The target is a virulence factor domain-containing protein from the bacterial order Cellvibrionales, or possibly one domain of it. The binder is a nanobody that approaches a surface of neighbouring helices and strands. All structures and changes in binding here are computed, not measured.

Target: MQKIEVFWRDIPAQILVKSGRVRGKVLLTHRFQAAIDRAAMRAGKGSSDDYLQDWRRVTSTIEGEGSPQALAQQFADAVEAAYSDADIKQLVAAKGLRVASA

Starting nanobody: QVQLQESGGGLVQPGGSLRLSCTASESNVLVLDYGWYRQISGKERELVARIIGGKLFIDYSDSVKGRFTITRDNTKNTVYLQMNSLKRGDTAVYYCNAYPIGESGIPEIWGQGTQVTVSS

Here is the predicted structure of the unmutated complex.
């Protein structure tokens, strides 16, 4: 199985899990979507082309039990739990870029 | 594959209103940008309105500014065009487009269009 993490710069947005033709997809909650908008504004990414260029994916091979949708939800829940509102505020202030690994 | 389905076109009197809708075929797809374009008979397709990100940037053509409003509802993967104070010059086929994030790219996709006719 593969996990695909979708980011705008370093701000997470979506988790996908795929196994063969089966897909699970989970969007992160509104605070992440709003953070991406705010970070893009700070970065001067007001045009469609500039905004679209910074979307990226991280793909990894995973092992797990359950459906791709259930796994995608578990990974999304873990991301939601790992990011405080203060962490998101810091990402926004840094224009969507992680300043340093914790 | 994500497809767009448009609705809300039709015949309306000058000064009237219509609301167009465009829904992405998958409920859990992340759509990055939406746009509305129109093709007036005998002219090239032109931008009407677009919304980048959640509401990062909203752009209107000068001919519709103040009369049309683009909005999106991410829970329904739907973009709307509220068209007020319609004029005969707004008669056109209206197309939505979208940029859904794919597994390997960000393809641009188009609806098939919906006719808007403003006539008395």
């Amino acid at each position: 199985m593969q996990k695909i993490e979708v980011f705008w710069r370093d701000i997470p947005a979506q988790i996908l899990v795929k196994s063969g033709r089966v897909r699970g997809k989970v969007l992160l909650t509104h605070r992440f979507q709003a953070a991406i908008d705010r970070a893009a504004m700070r970065a001067g990414k007001g045009s469609s082309d500039d905004y679209l260029q910074d979307w990226r994916r991280v793909t990894s091979t995973i092992e797990g039990e359950g459906s791709p949708q259930a796994l995608a939800q578990q990974f999304a829940d873990a991301v939601e739990a790992a990011y405080s509102d203060a962490d998101i505020k810091q990402l926004v202030a840094a224009k969507g870029l992680r300043v340093a690994s914790a | 594959q994500v497809q767009l389905q448009e609705s809300g076109g039709g015949l309306v009197q000058p000064g009237g209103s219509l609301r167009l809708s465009c829904t992405a075929s998958e409920s859990n797809v992340l759509v990055l940008d939406y746009g509305w374009y129109r093709q007036i008979s005998g002219k090239e397709r032109e931008l009407v309105a677009r919304i980048i990100g959640g509401k990062l940037f909203i752009d209107y053509s000068d001919s519709v500014k103040g009369r049309f409003t683009i909005t999106r509802d991410n829970t329904k993967n739907t973009v709307y065009l509220q068209m007020n104070s319609l004029k005969r010059g707004d008669t056109a086929v209206y197309y939505c487009n979208a940029y859904p994030i794919g597994e390997s790219g960000i393809p641009e996709i188009w609806g098939q269009g919906t006719q808007v006719t403003v006539s008395s």

Numbering is sequential along each chain, with no antibody scheme, and mutations are always in the nanobody. The site's helical side includes the target's Q33, D37, M41, S48, Y51 and L52. Its strands present V6, Q14, L27 and W55, along with the basic K18, R23, K25 and R57.

## Trial 1: Mutations in all three loops

N28K, V29A, G53V and I106R are made together. The nanobody's N28 makes a backbone hydrogen bond to the target's Q14 and rests against K25. Its V29 grazes the target's Q14 and L27, its G53 grazes D37 and Y51, and its I106 leans on L52.

The variant ranks far worse than the start. It has no reliable pose, so no single mutation can be blamed.

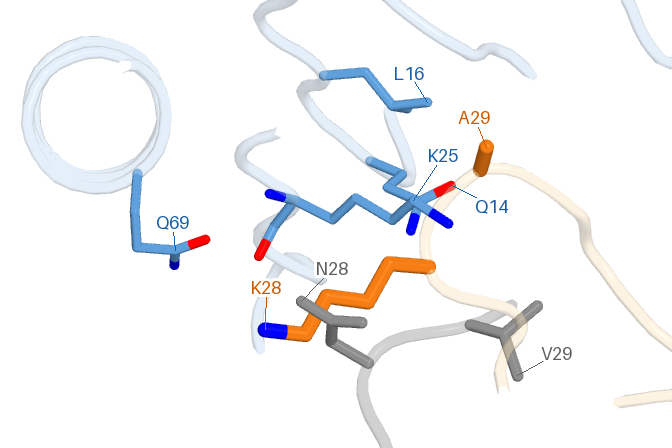
N28K and V29A, overlaid on the earlier pose near the target's Q14, L16 and K25, with old side chains gray, new ones orange and target residues blue. Throughout, dashed lines are the polar contacts of just the one model drawn; only those that persist from model to model count as bonds in the text.

## Trial 2: A charge at 101

I101E replaces a CDR3 isoleucine nestled against the target's V6, W55 and R57.

The result ranks far worse, with no dependable placement on the target. Although R57 could offer a salt bridge, the likely problem is the cost of stripping water from a carboxylate beside the nonpolar V6 and W55.

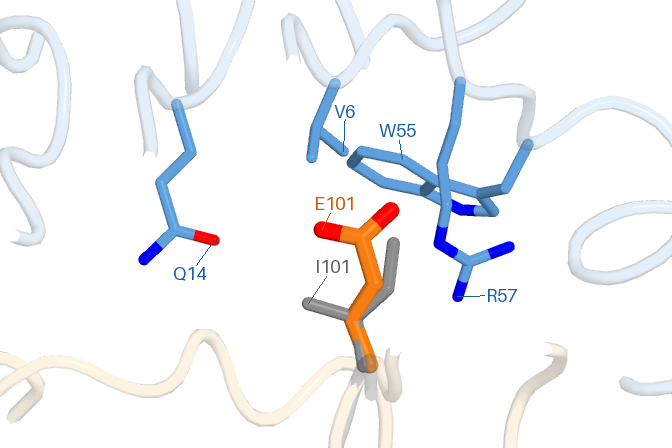
I101E, overlaid on the earlier pose near the target's V6, W55 and R57.

## Trial 3: CDR1 and CDR2 together

This trial combines V29F, D33T, G53Q and L56F. The nanobody's V29 and G53 make only glancing contact. Its D33 hydrogen-bonds to the target's S48, and its L56 sits among the target's D37, A40, M41 and Y51.

Predicted binding is far weaker, and no trustworthy pose emerges. Three of the mutations add bulk, so crowding is plausible, but their effects cannot be separated.

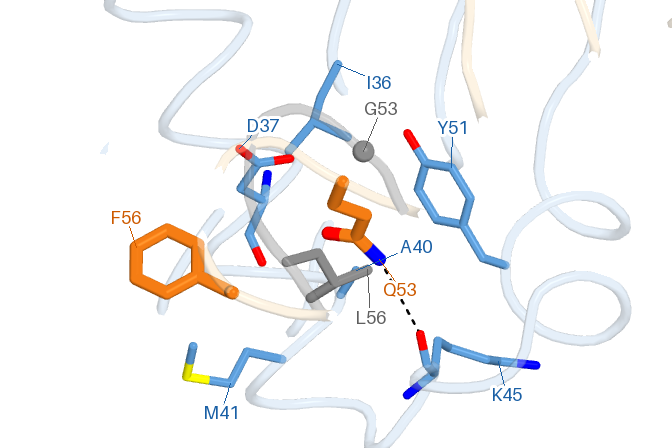
L56F and G53Q near the target's D37, A40, M41 and Y51.

## Trial 4: Glycine at 28

N28G removes the CDR1 side chain lying against the target's K25, at a position whose backbone bonds to Q14.

This variant ranks better and becomes the best design so far. The bond to Q14 survives, while the K25 contact goes, as does the one between the nanobody's I106 and the target's L52. Those losses do not explain a gain, though glycine may let the loop adopt a more comfortable shape.

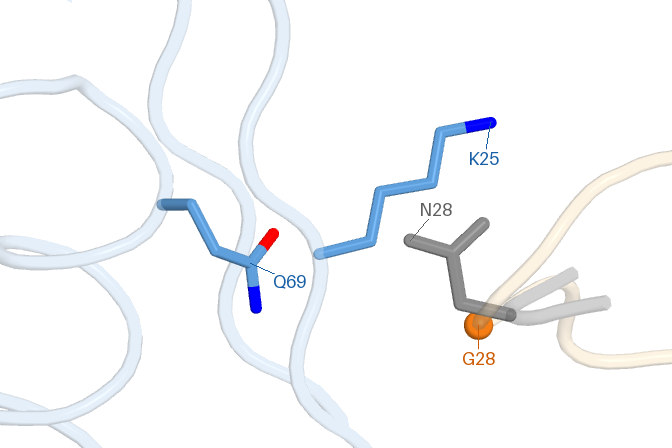
N28G beside the target's K25 and Q69.

## Trial 5: Positions 33 and 55

D33I and K55R are added to the N28G design. The nanobody's D33 hydrogen-bonds to the target's S48, and its K55 makes a backbone bond to the target's D37.

The pair is predicted to bind far more tightly, and both mutations are carried forward. The new isoleucine fits against the target's S48, Y51 and L52, and the new arginine keeps the bond to D37. The nanobody's R50 now hydrogen-bonds to S48. Covering Y51 and L52 with a nonpolar side chain is an appealing explanation, but the credit belongs to the pair.

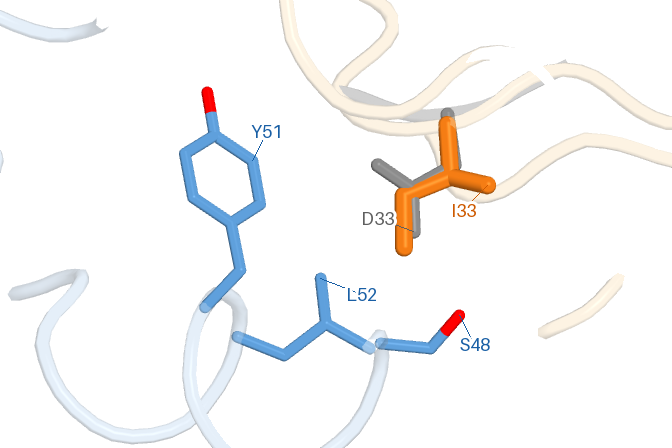
D33I beside the target's S48, Y51 and L52.

## Trial 6: Exchanging charged and nonpolar residues

Next come I33D, L56E, G102H and E103M. The nanobody's I33 and L56 both touch the target's Y51 and its neighbours. Its G102 and E103 make backbone bonds to the target's R57, and E103 also forms salt bridges with K18 and R23.

The combination ranks far worse and yields no credible pose. It puts acids at two hydrophobic contacts, one beside the target's acidic D37, and removes an acid from a basic patch. Any of these could hurt.

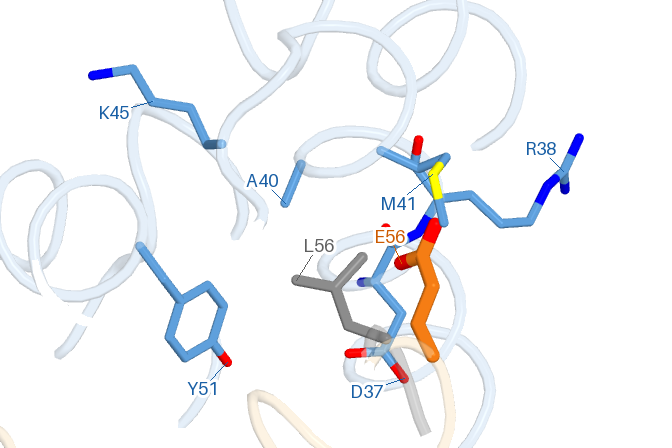
L56E, overlaid on the earlier pose near the target's D37, A40, M41 and Y51.

## Trial 7: Position 54 and a stretch of CDR3

G54L accompanies P100I, I101V and G102T. The nanobody's G54 and G102 make backbone bonds to the target's D37 and R57, respectively. Its P100 has no lasting contact, and its I101 touches the target's V6, W55 and R57.

The set ranks better, so all four join the best design so far. The new leucine keeps the D37 bond and lies against the target's Q33 and D37. The nanobody's L56 gains a backbone bond to D37, and its N74 bonds to Q33.

CDR3 loosens, however. Its I100 makes no lasting contact, V101 keeps only the target's V6, and T102 just brushes L16 and R57. Its E103 loses the K18 salt bridge, and G105 its R57 bond. A better fit on the helix may outweigh these losses, but no mutation is isolated.

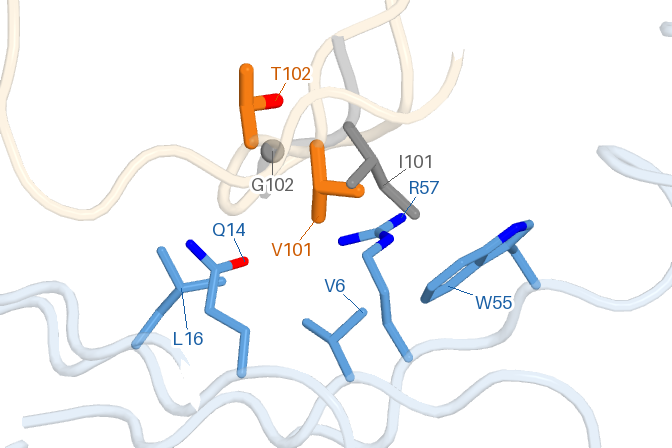
I101V and G102T near the target's V6, L16, W55 and R57.

## Trial 8: Side chains for two glycines

G28K and G53H replace the nanobody glycines that bond to the target's Q14 and skim its D37 and Y51, respectively.

Binding is predicted to weaken. The lysine keeps the Q14 bond, while the histidine hydrogen-bonds to the target's Q33 and D37 and presses against I36 and Y51. The nanobody's N74 loses its Q33 bond, and its I52 leaves the target's S47. The histidine may disturb its neighbours, though the lysine could also be responsible.

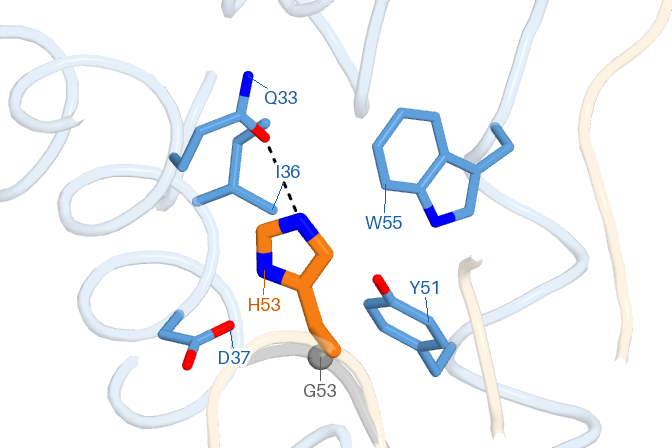
G53H among the target's Q33, I36, D37 and Y51.

## Trial 9: Isoleucine at 28

G28I puts a branched side chain on the glycine that bonds to the target's Q14.

The ranking hardly moves, so glycine stays. Isoleucine lies against the target's K25 and L27, and its backbone bonds to K25 instead. Since it does as well as glycine, flexibility alone is unlikely to explain the earlier gain over asparagine.

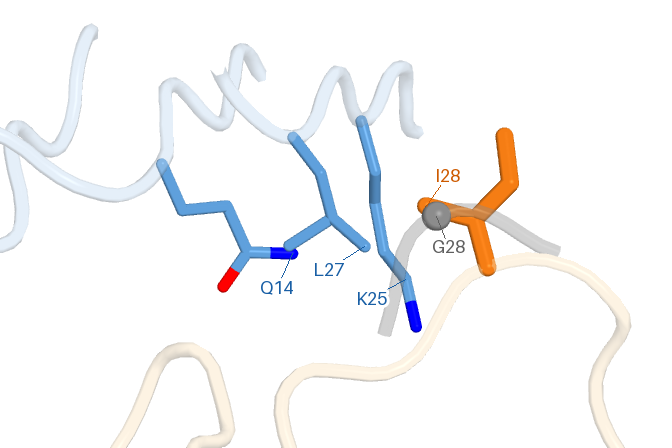
G28I beside the target's Q14, K25 and L27.

## Trial 10: Valine at 33

I33V shortens the side chain touching the target's S48, Y51 and L52.

Predicted binding is about the same, and isoleucine is retained. Valine touches only the target's L52, which suggests that a smaller nonpolar contact is enough here.

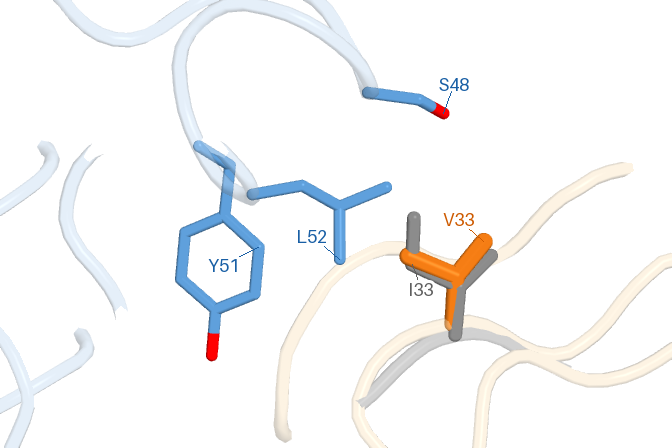
I33V near the target's S48, Y51 and L52.

## Trial 11: Histidine at 33

I33H sets a polar ring where isoleucine meets the target's S48, Y51 and L52.

This one ranks worse. Histidine hydrogen-bonds to S48 but gives up the nonpolar contacts. The nanobody's R50 loses its own S48 bond, and its I52 loses contact with S47. Apparently a hydrogen bond is a poor substitute for covering the target's L52.

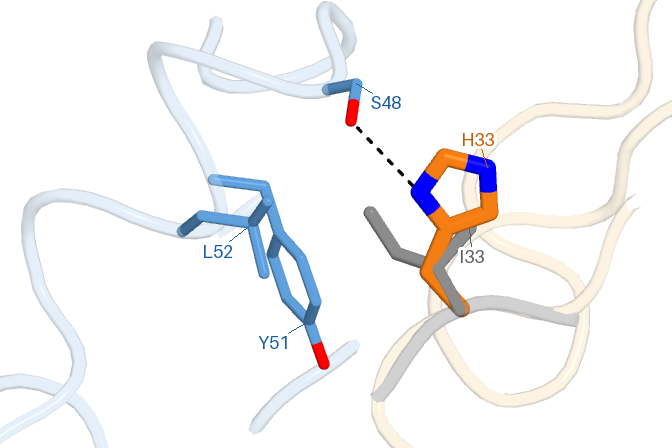
I33H near the target's S48, Y51 and L52.

## Trial 12: Tyrosine at 105

G105Y enlarges a CDR3 residue that only brushes the target's R57.

The variant ranks about level and is not kept. The nanobody's Y105 and T102 both gain backbone bonds to R57, and its L56 replaces F57 against the target's G46. The ring itself finds no steady partner, which may be why it adds little.

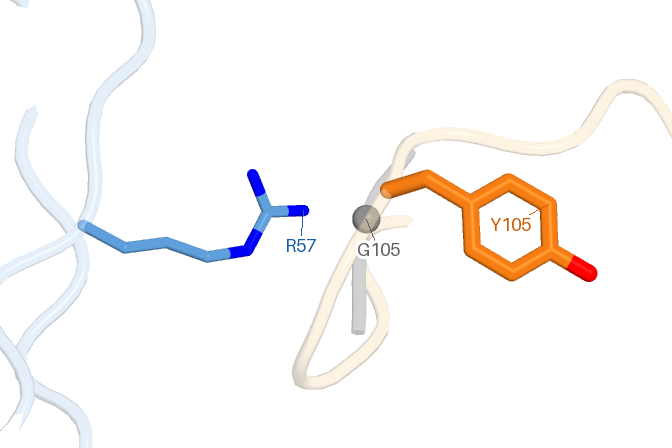
G105Y beside the target's R57.

## Trial 13: Aspartate at 53

G53D changes only the glycine that skims the target's D37 and Y51.

The design is predicted to bind more weakly. Aspartate hydrogen-bonds to Y51 and the backbone of D37, but brings its negative charge close to D37's. The nanobody's R50 loses its S48 bond, and its L56 no longer rests on D37. Every variant with a side chain at 53 has fared worse, so the spot is probably cramped, with repulsion an added cost here.

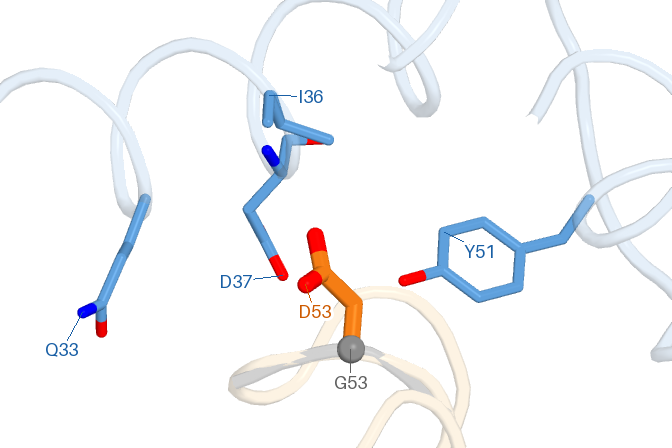
G53D among the target's Q33, I36, D37 and Y51.

## Trial 14: A shorter acid at 103

E103D trims a glutamate that touches the target's I4 and K18, forms a salt bridge with R23 and makes a backbone bond to R57.

There is no real change in ranking, and glutamate stays. Aspartate loses I4 but pairs with both K18 and R23 and keeps the R57 bond. These long, flexible basic side chains can probably accommodate either acid.

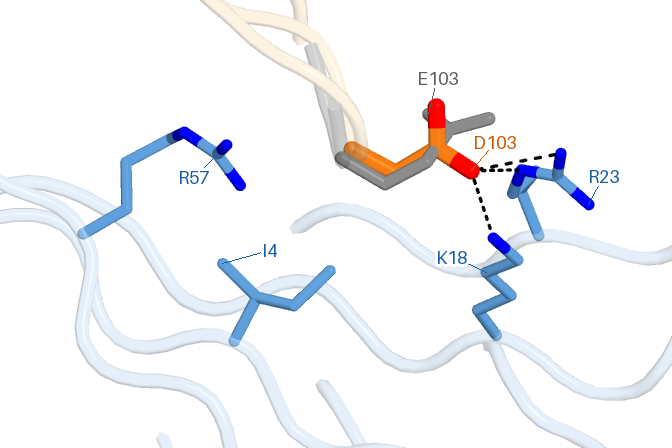
E103D near the target's I4, K18, R23 and R57.

## Trial 15: Four hydrophobic positions

L30I, L32Y, I52S and L56I arrive together. The nanobody's L30 touches the target's Q14, L27 and W55, and its L32 touches the target's L52 and W55. Its I52 lies along the target's S47, S48 and Y51, while its L56 sits among D37, A40, M41 and Y51.

The variant ranks far worse, and its pose is uncertain. Reshaping so much of the nonpolar surface probably spoils the fit, though the culprit is unknown.

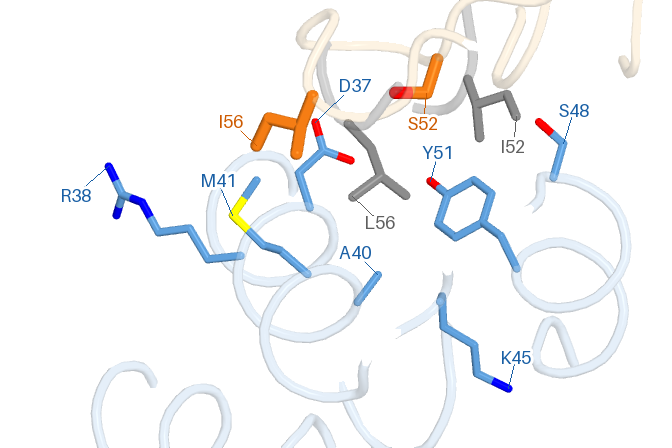
L56I and I52S near the target's D37, M41, S48 and Y51.

## Trial 16: Phenylalanine at 52

I52F enlarges the CDR2 residue lying along the target's S47, S48 and Y51.

Weaker binding is predicted. The ring keeps those contacts and reaches the target's G46, and some bonds appear elsewhere. But the nanobody's L56 loses its D37 bond and Y51 contact, and its N74 loses Q33. The extra bulk seems to push CDR2 out of position.

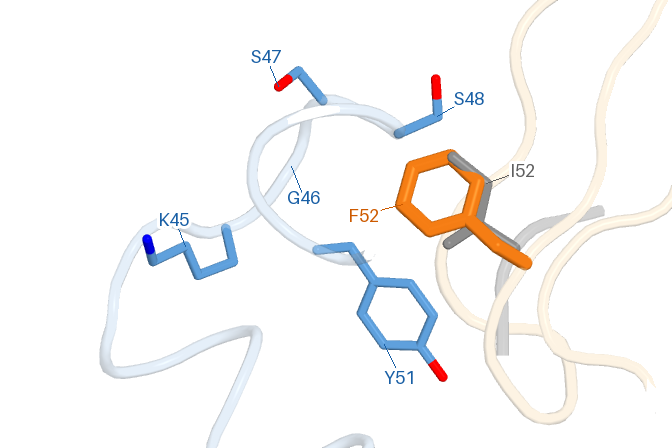
I52F beside the target's G46, S47, S48 and Y51.

## Trial 17: Two reversions and two polar swaps

G28N and L54G restore starting residues, alongside I33N and F57Y. The nanobody's G28 bonds to the target's Q14, and its I33 touches S48, Y51 and L52. Its L54 rests on the target's Q33 and D37, and its F57 on G46.

Together they rank worse. The nanobody's N28 regains the target's K25 and its Y57 keeps G46, but its N33 only hydrogen-bonds to S48 and G54 retains just the backbone bond. Bonds from its R50, L56 and N74 also disappear. Lost nonpolar contact could explain the drop, as could undoing N28G.

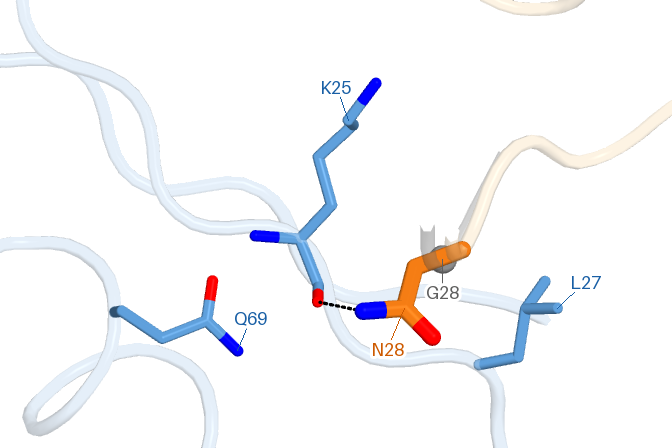
G28N near the target's K25, L27 and Q69.

## Trial 18: Leucine at 52

I52L moves the branch point of the side chain touching the target's S47, S48 and Y51.

The two designs rank about equally, so isoleucine remains. Leucine keeps S47 and Y51 but loses S48. Taken with the phenylalanine result, this suggests that size matters more than exact branching.

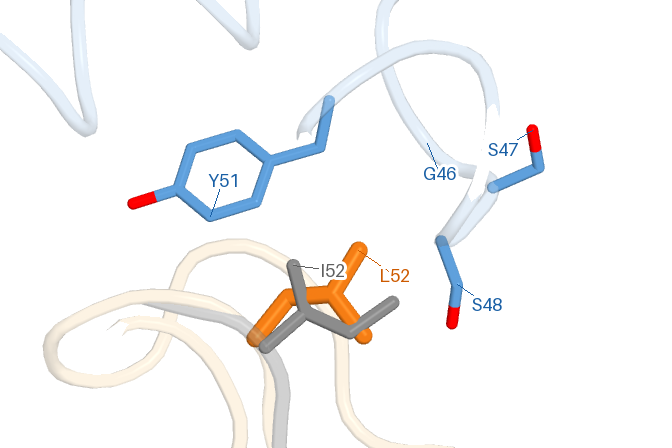
I52L beside the target's S47, S48 and Y51.

## Trial 19: Asparagine at 30

L30N makes a polar residue of the leucine resting against the target's Q14, L27 and W55.

Predicted binding is essentially unchanged, and leucine is kept. Asparagine touches the same residues, so a similar shape may be all this position needs.

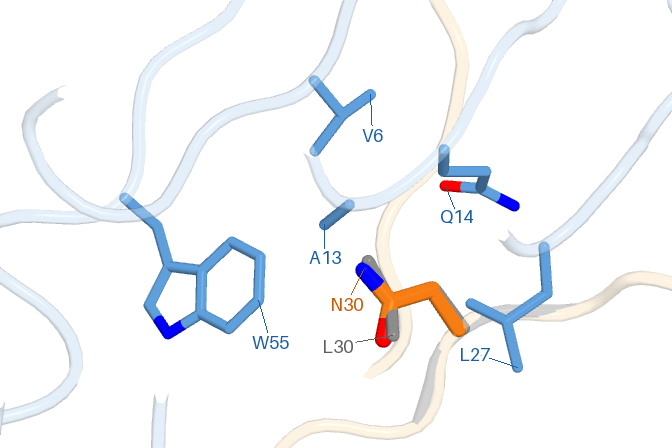
L30N near the target's Q14, L27 and W55.

## What this target wants

The best design overall comes from trial 7 and carries N28G, D33I, G54L, K55R, P100I, I101V and G102T. It ranks far better than the start, with a confidently predicted interface.

Final nanobody: QVQLQESGGGLVQPGGSLRLSCTASESGVLVLIYGWYRQISGKERELVARIIGLRLFIDYSDSVKGRFTITRDNTKNTVYLQMNSLKRGDTAVYYCNAYIVTESGIPEIWGQGTQVTVSS

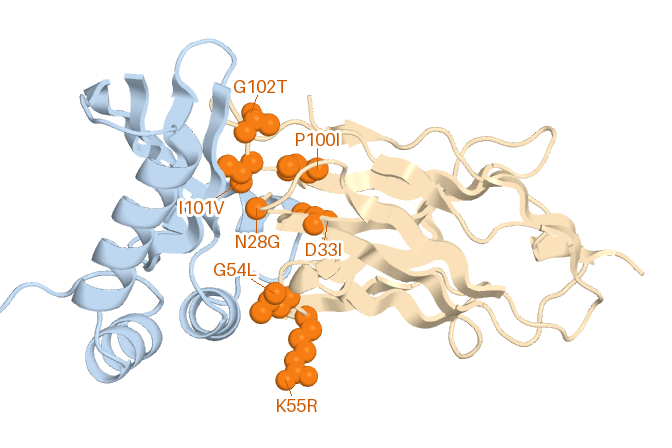
The final complex, with the target pale blue, the nanobody pale orange and side chains that differ from the start as orange spheres.

On the helical side, the predictions favor medium-sized nonpolar side chains: isoleucine or valine at nanobody position 33, against the target's L52, and isoleucine or leucine at 52, against Y51. Glycine is favored at 53, beside the backbone bonds from 54, 55 and 56 to the target's D37. The nanobody's L32 and L56 also look worth keeping, though neither was changed alone.

On the strands, they favor a nonpolar residue at nanobody position 101, against the target's V6, and accept either acid at 103, facing K18 and R23. Position 28 does well with glycine or isoleucine, and 30 takes leucine or asparagine.

The nanobody substitutions to avoid, by these predictions, are an acid at 53 or 101, a polar residue at 33 and a bulky ring at 52. Extra contacts bring little predicted benefit when they disrupt those already in place.